Biochemist: How does this minibinder sit on its target, the actinomycete SMI1/KNR4 family protein SUKH-1?

Target: MAFATMQRVARHVDRLAEQLTALGLVPVMPVREPATAEDLRDLDLLHAEIGSVPPALDACFRQVGGAWFAGDCAALSEFYSARSQYSAAPILPDPLVLPTVQHLRESWDDYQDAVEDDPEVGEDGFFFDFAPDELHKANISGAAHEIEMAQYVADPVIHGVTGRSGITLVEYLRVSIAWGGMPGWSFKPDQAPAALAALRVHPDF

Starting binder: MRRRRRRRRSFRYPIIKSVAFIYMHFFARHYSPEELPEKAEELLEEAREELEGDEELYEEFKEIVREDLRELLEEMRQ

Here is the predicted structure of the unmutated complex.
Amino acid sequence: MAFATMQRVARHVDRLAEQLTALGLVPVMPVREPATAEDLRDLDLLHAEIGSVPPALDACFRQVGGAWFAGDCAALSEFYSARSQYSAAPILPDPLVLPTVQHLRESWDDYQDAVEDDPEVGEDGFFFDFAPDELHKANISGAAHEIEMAQYVADPVIHGVTGRSGITLVEYLRVSIAWGGMPGWSFKPDQAPAALAALRVHPDF
Amino acid sequence: MRRRRRRRRSFRYPIIKSVAFIYMHFFARHYSPEELPEKAEELLEEAREELEGDEELYEEFKEIVREDLRELLEEMRQ
């Protein structure tokens, strides 16, 4: 059940936010931004307006809310050097970023404006920019992890996740949480910062 | 033909703030106050290349980097 799964995700996300803060994460954005009552009301409106919000994504908005694990953390310093002259063989750690309902509202309104200006935009349907992709998390330019909103499955595929073609939202959250909110280190575990070990868990979803 | 108004992508501004903050604090940990302005300019040069064609976003990033630089230099001299 998507609801029960996302309650477990929320507990892990809250735990990781606390652990990262204890490690010295200095955030630029709020590390956690749970849905407000107004957000939940707007999500109900967005269901009607969009016509299709995959159940796992809906439960993620309701139970987990926004998260932003990118920031300055000296103990995990290697994760931000991917495109800098200061790292010879960077790994993109992909710190967890989860959207808010307000982000969905803004994305939907932008899509509708684009379709109004050019109806051909609407031929592919609404693709929601769920989060910056791993490159964009470490750089001033990049793409997004996108969810096609017209997927008629409970657990939608997230497009644009490097090295994880076909990964679903729940699968992505599982690997992210298993790796302390920094799932990029799963590709090169021997190079992971020592401090990451304390954040790693075996997910219970 | 009229120019189309584009809405701002929701992640662009949090990202330029985050990237500026991360790199400038990294520089402050690894370089002296005398070296820091040069590192900031290197970052801005890389950013101009990466953002080729998006002058507005580049100018906003530059303002953020220079503000972070001023704050860091003030802290480091105290």

Structural biologist: Its first helix makes most contacts, with Phe11, Pro14 and Ile15 around target Trp68. Its other helices meet target Ile140. All structures and outcomes here are computed, so experiments might disagree.

Biochemist: What happens with leucine in place of the binder's Pro14, tyrosine in place of Phe21, isoleucine in place of Phe27 and glycine in place of Leu57?

Structural biologist: That mutant is predicted to bind far more weakly, with no reliable placement. Phe21 lies against target Val26, Val28 and Asp72, where an added hydroxyl may fit poorly, but glycine could also loosen the third helix.

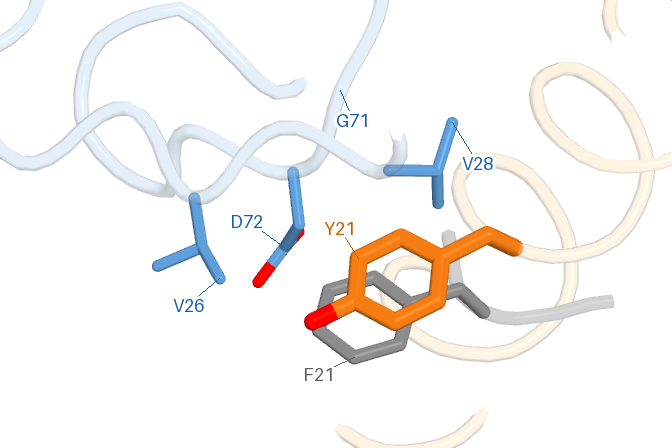
Tyrosine in place of Phe21 near target Val26, Val28 and Asp72, with the old side chain gray, the new orange and target residues blue. Dashes in these pictures mark polar contacts in a single prediction; the text counts only contacts that most of the models share.

Biochemist: And tryptophan in place of Phe11, valine in place of Ile22, lysine in place of Tyr23 and glycine in place of Ala47?

Structural biologist: This comes out far ahead in the prediction and becomes the running best. Trp11 keeps phenylalanine's contacts, including target Trp68, Phe130 and Pro132, adds Val97 and Pro99, and hydrogen-bonds to the Asp129 backbone. Its larger ring and NH plausibly suit this pocket. However, the binder also shifts, Val22 gains target Tyr80, and Lys23 loses tyrosine's contact with target Ser84, so no mutation gets sole credit.

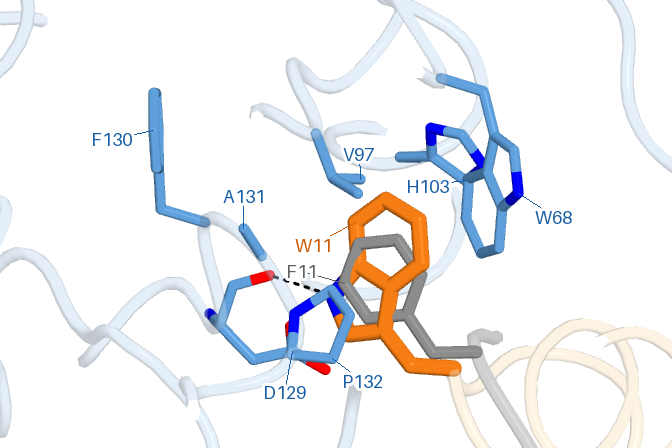
Tryptophan in place of Phe11 among target Trp68, Val97, Asp129 and Pro132.

Biochemist: From there, lysine in place of Arg3, alanine in place of Arg12 and asparagine in place of Ser18?

Structural biologist: Together they are expected to enhance affinity, and are carried forward as the running best. Ser18 only grazed the target; the longer Asn18 nestles against target Val28, Trp68 and Ala70 and hydrogen-bonds to the Gly71 backbone. That may explain the gain, though binder Glu50 also acquires a salt bridge with target Arg83.

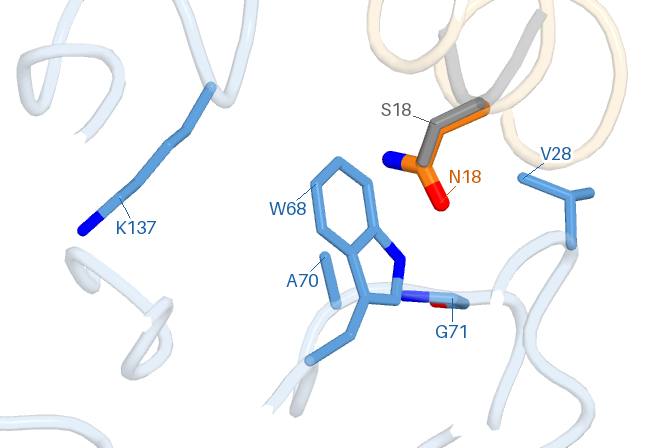
Asparagine in place of Ser18 beside target Val28, Trp68, Ala70 and Gly71.

Biochemist: What about histidine in place of Lys3, glutamine in place of Phe21, arginine in place of Glu42 and serine in place of Phe61?

Structural biologist: It is far inferior by the score and has no dependable pose. Polar side chains replace the rings against target Val26, Val28 and Ile140, probably sacrificing hydrophobic packing. Glu42's hydrogen bond to target Tyr86 is also at risk.

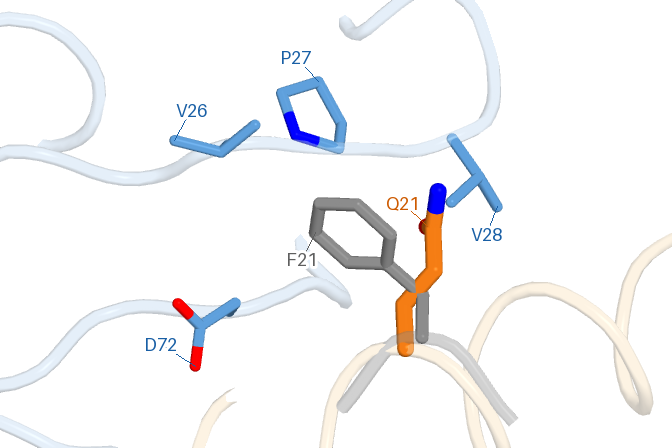
Glutamine in place of Phe21, overlaid on the earlier pose near target Val26 and Val28.

Biochemist: Arginine in place of Trp11, leucine in place of Ile15 and threonine in place of Asn18?

Structural biologist: These are expected to reduce affinity sharply, leaving the docking uncertain. All three original residues touch target Trp68. Putting a charge into Trp11's largely nonpolar pocket is a likely cost.

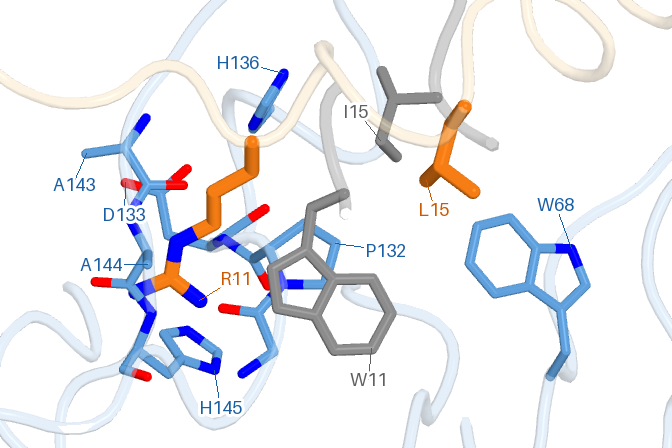
Arginine in place of Trp11 and leucine in place of Ile15, overlaid on the earlier pose near target Trp68 and Pro132.

Biochemist: Take arginine in place of Lys3, methionine in place of Ile16 and phenylalanine in place of Glu50.

Structural biologist: The mutant falls far behind in the prediction, without a trustworthy pose. Lys3 and Ile16 hardly engage the target, so suspicion falls on losing Glu50: phenylalanine cannot reproduce its salt bridge to target Arg83 or hydrogen bond to Ser141.

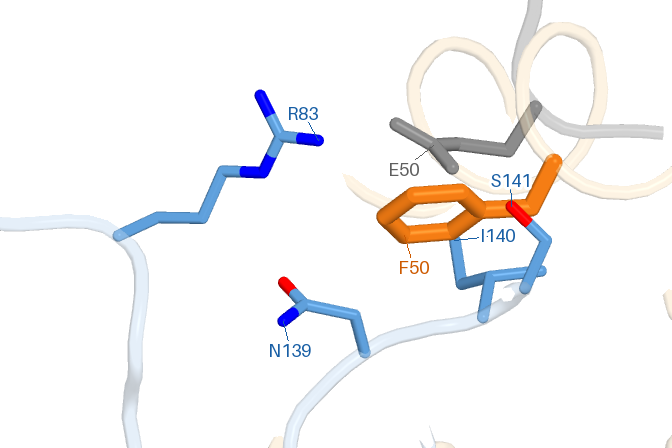
Phenylalanine in place of Glu50, overlaid on the earlier pose near target Arg83 and Ser141.

Biochemist: How about tyrosine in place of Lys3, leucine in place of Asn18, phenylalanine in place of Val22 and glutamate in place of Phe27?

Structural biologist: Much weaker binding is predicted, and no clear arrangement emerges. Leucine cannot make Asn18's hydrogen bond, phenylalanine may crowd target Gly71 and Tyr80, and glutamate removes a ring from against target Tyr86.

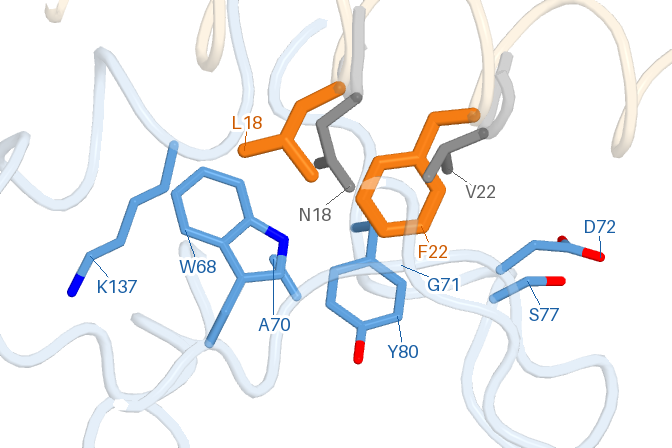
Leucine in place of Asn18 and phenylalanine in place of Val22, overlaid on the earlier pose near target Gly71 and Tyr80.

Biochemist: Glutamate in place of Lys17, isoleucine in place of Phe27 and arginine in place of Lys39?

Structural biologist: By the score it is greatly inferior, and its position is unresolved. Lys17 rests on target Val28, and Phe27 on target Tyr86, which Lys39 just brushes. Losing the aromatic pairing may matter, as may reversing Lys17's charge.

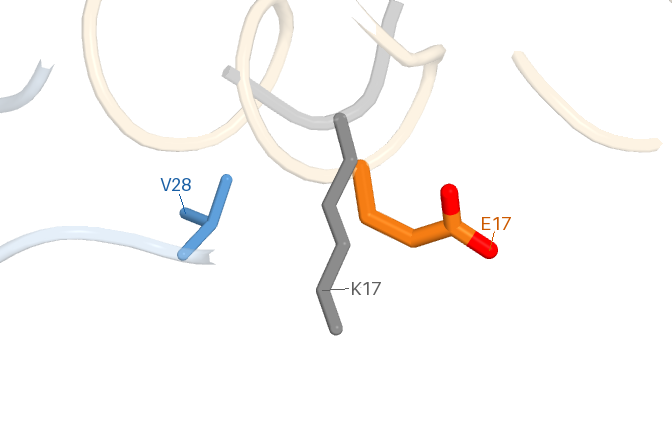
Glutamate in place of Lys17, overlaid on the earlier pose near target Val28.

Biochemist: Suppose we have isoleucine in place of Pro14, tryptophan in place of Phe21, glutamine in place of Arg29 and methionine in place of Leu51.

Structural biologist: Expect a steep reduction in affinity; the model finds no convincing fit. Neutral glutamine forfeits Arg29's salt bridge with target Asp72, and tryptophan may be the wrong shape for the patch at target Val26 and Val28.

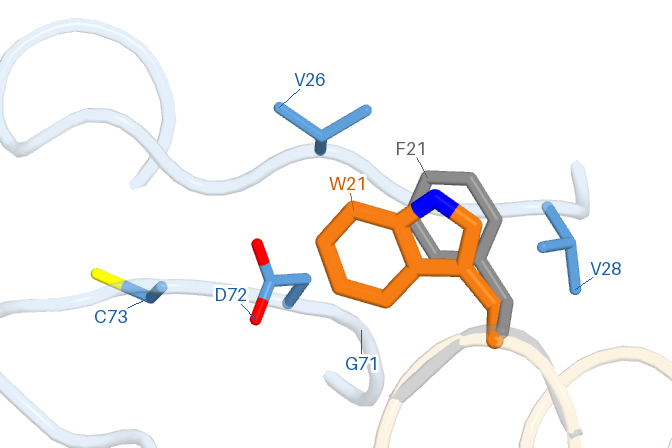
Tryptophan in place of Phe21, overlaid on the earlier pose near target Val26, Val28 and Asp72.

Biochemist: And histidine in place of Arg4, valine in place of Pro14 and isoleucine in place of Phe26?

Structural biologist: It comes out about level in the prediction, so the running best stands. Position 4 has no steady contact either way, and Val14 covers target Met29 and Trp68 as proline does. Ile26 gives up target Tyr86 and Asn18 loses its hydrogen bond, while Val22 gains target Asp72. These exchanges appear tolerable together.

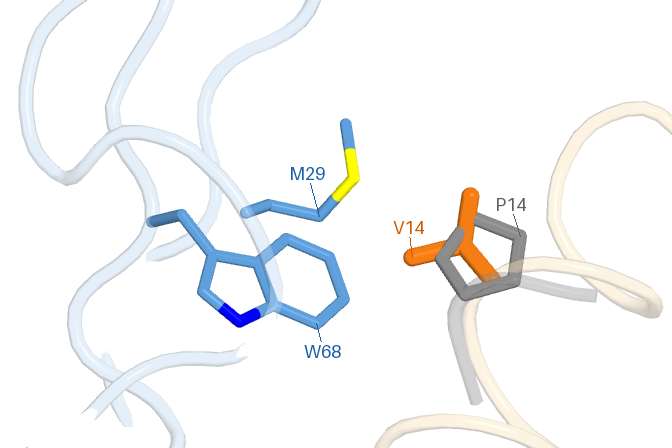
Valine in place of Pro14 beside target Met29 and Trp68.

Biochemist: Glutamine in place of Ile15, methionine in place of Val22 and tyrosine in place of Arg29?

Structural biologist: This is predicted to bind much more weakly and cannot be placed reliably. Glutamine brings polarity to Ile15's site against target Trp68, Pro132 and His136. Tyrosine lacks the charge Arg29 offers target Asp72. Either could hurt, as could lengthening Val22.

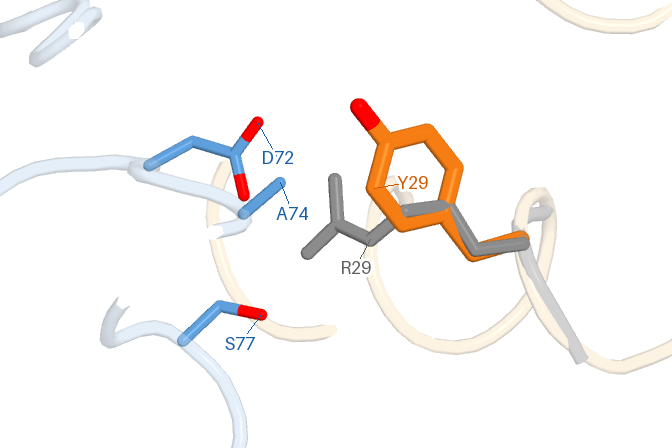
Tyrosine in place of Arg29, overlaid on the earlier pose near target Asp72 and Ser77.

Biochemist: What of asparagine in place of Lys3, serine in place of Ile15, asparagine in place of Arg29 and glutamine in place of Glu46?

Structural biologist: The prediction puts it far behind, with no settled pose. Serine probably underfills Ile15's site, and the mutations at 29 and 46 remove the charges paired with target Asp72 and Arg83.

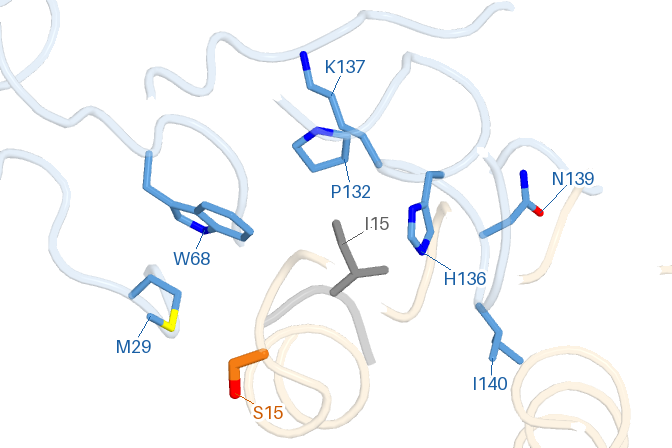
Serine in place of Ile15, overlaid on the earlier pose near target Trp68, Pro132 and His136.

Biochemist: Consider tyrosine in place of Lys3, alanine in place of Lys17, leucine in place of Asn18 and phenylalanine in place of Leu51.

Structural biologist: It is inferior by the score, though still docked. Tyr3 gains target Tyr111, Ala114 and Val121, while Ala17 and Phe51 keep their predecessors' partners. Leu18 adds target Lys137 but loses the bond to Gly71, and Glu46 leaves target Ile140. The contacts don't fully explain the decline, since that bond also vanished in the level mutant. The earlier mutant sharing Tyr3 and Leu18 probably lost its pose through position 22 or 27.

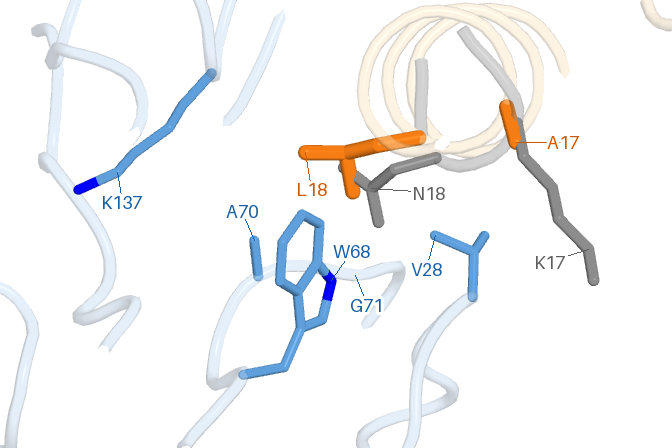
Leucine in place of Asn18 and alanine in place of Lys17 near target Val28, Trp68 and Gly71.

Biochemist: Isoleucine in place of Val22, tyrosine in place of Phe26 and phenylalanine in place of Leu43?

Structural biologist: A large reduction in affinity is expected, with the pose in doubt. Each adds bulk, near target Tyr80, Tyr86 and Ile140 respectively. Crowding is possible, but the starting design accommodates Ile22, and the old contacts identify no culprit.

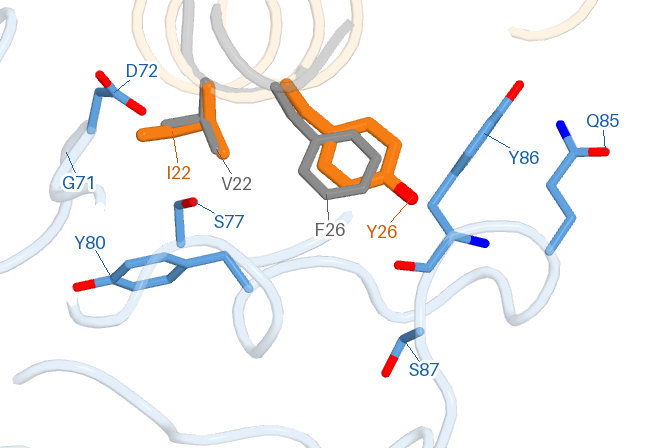
Isoleucine in place of Val22 and tyrosine in place of Phe26, overlaid on the earlier pose near target Tyr80 and Tyr86.

Biochemist: And arginine in place of Lys3, asparagine in place of Lys39, alanine in place of Glu50 and asparagine in place of Phe61?

Structural biologist: Predicted binding is far weaker, again without a credible pose. Arg3 merely restores the starting residue. Likelier costs are Glu50's bonds to target Arg83 and Ser141, and Phe61's packing against target Ile140.

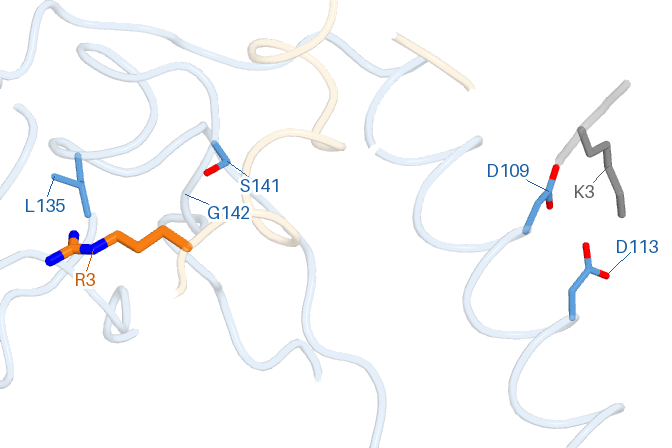
Arginine in place of Lys3, overlaid on the earlier pose near target Asp109 and Asp113.

Biochemist: Which design is best overall?

Structural biologist: The one combining Lys3, Trp11, Ala12, Asn18, Val22, Lys23 and Gly47. It is predicted to bind far more tightly than the start, with a confidently modelled interface.

Final binder: MRKRRRRRRSWAYPIIKNVAFVKMHFFARHYSPEELPEKAEELLEEGREELEGDEELYEEFKEIVREDLRELLEEMRQ

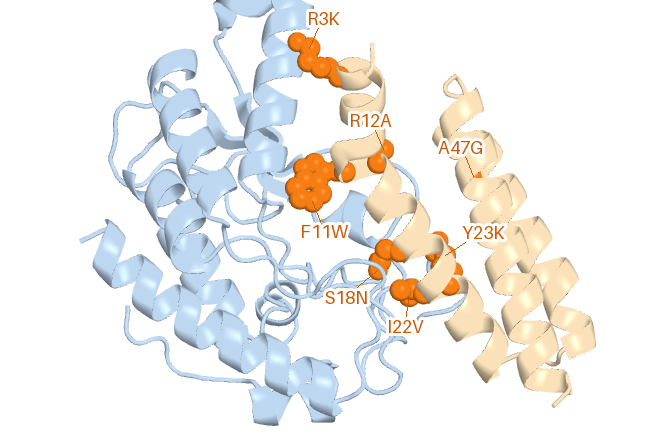
The final complex, with the target pale blue, the binder pale orange and side chains differing from the start as orange spheres.

Biochemist: So what does this target want?

Structural biologist: The predictions favor nonpolar packing around target Trp68: tryptophan at binder position 11, isoleucine at 15, and proline or valine at 14. Nearby, they favor Asn18 reaching the target backbone, Phe21 over target Val26 and Val28, and a compact Val22. Binder Phe27 meets target Tyr86, while Leu51 and Phe61 cover target Ile140. Charges should be complementary, with binder Arg29 facing target Asp72, and binder Glu46 and Glu50 facing target Arg83.

The predictions argue against putting polar side chains in the hydrophobic sites, removing those charges, or replacing Phe21 or Phe27. Every mutant combines several mutations, so these individual preferences remain inferences.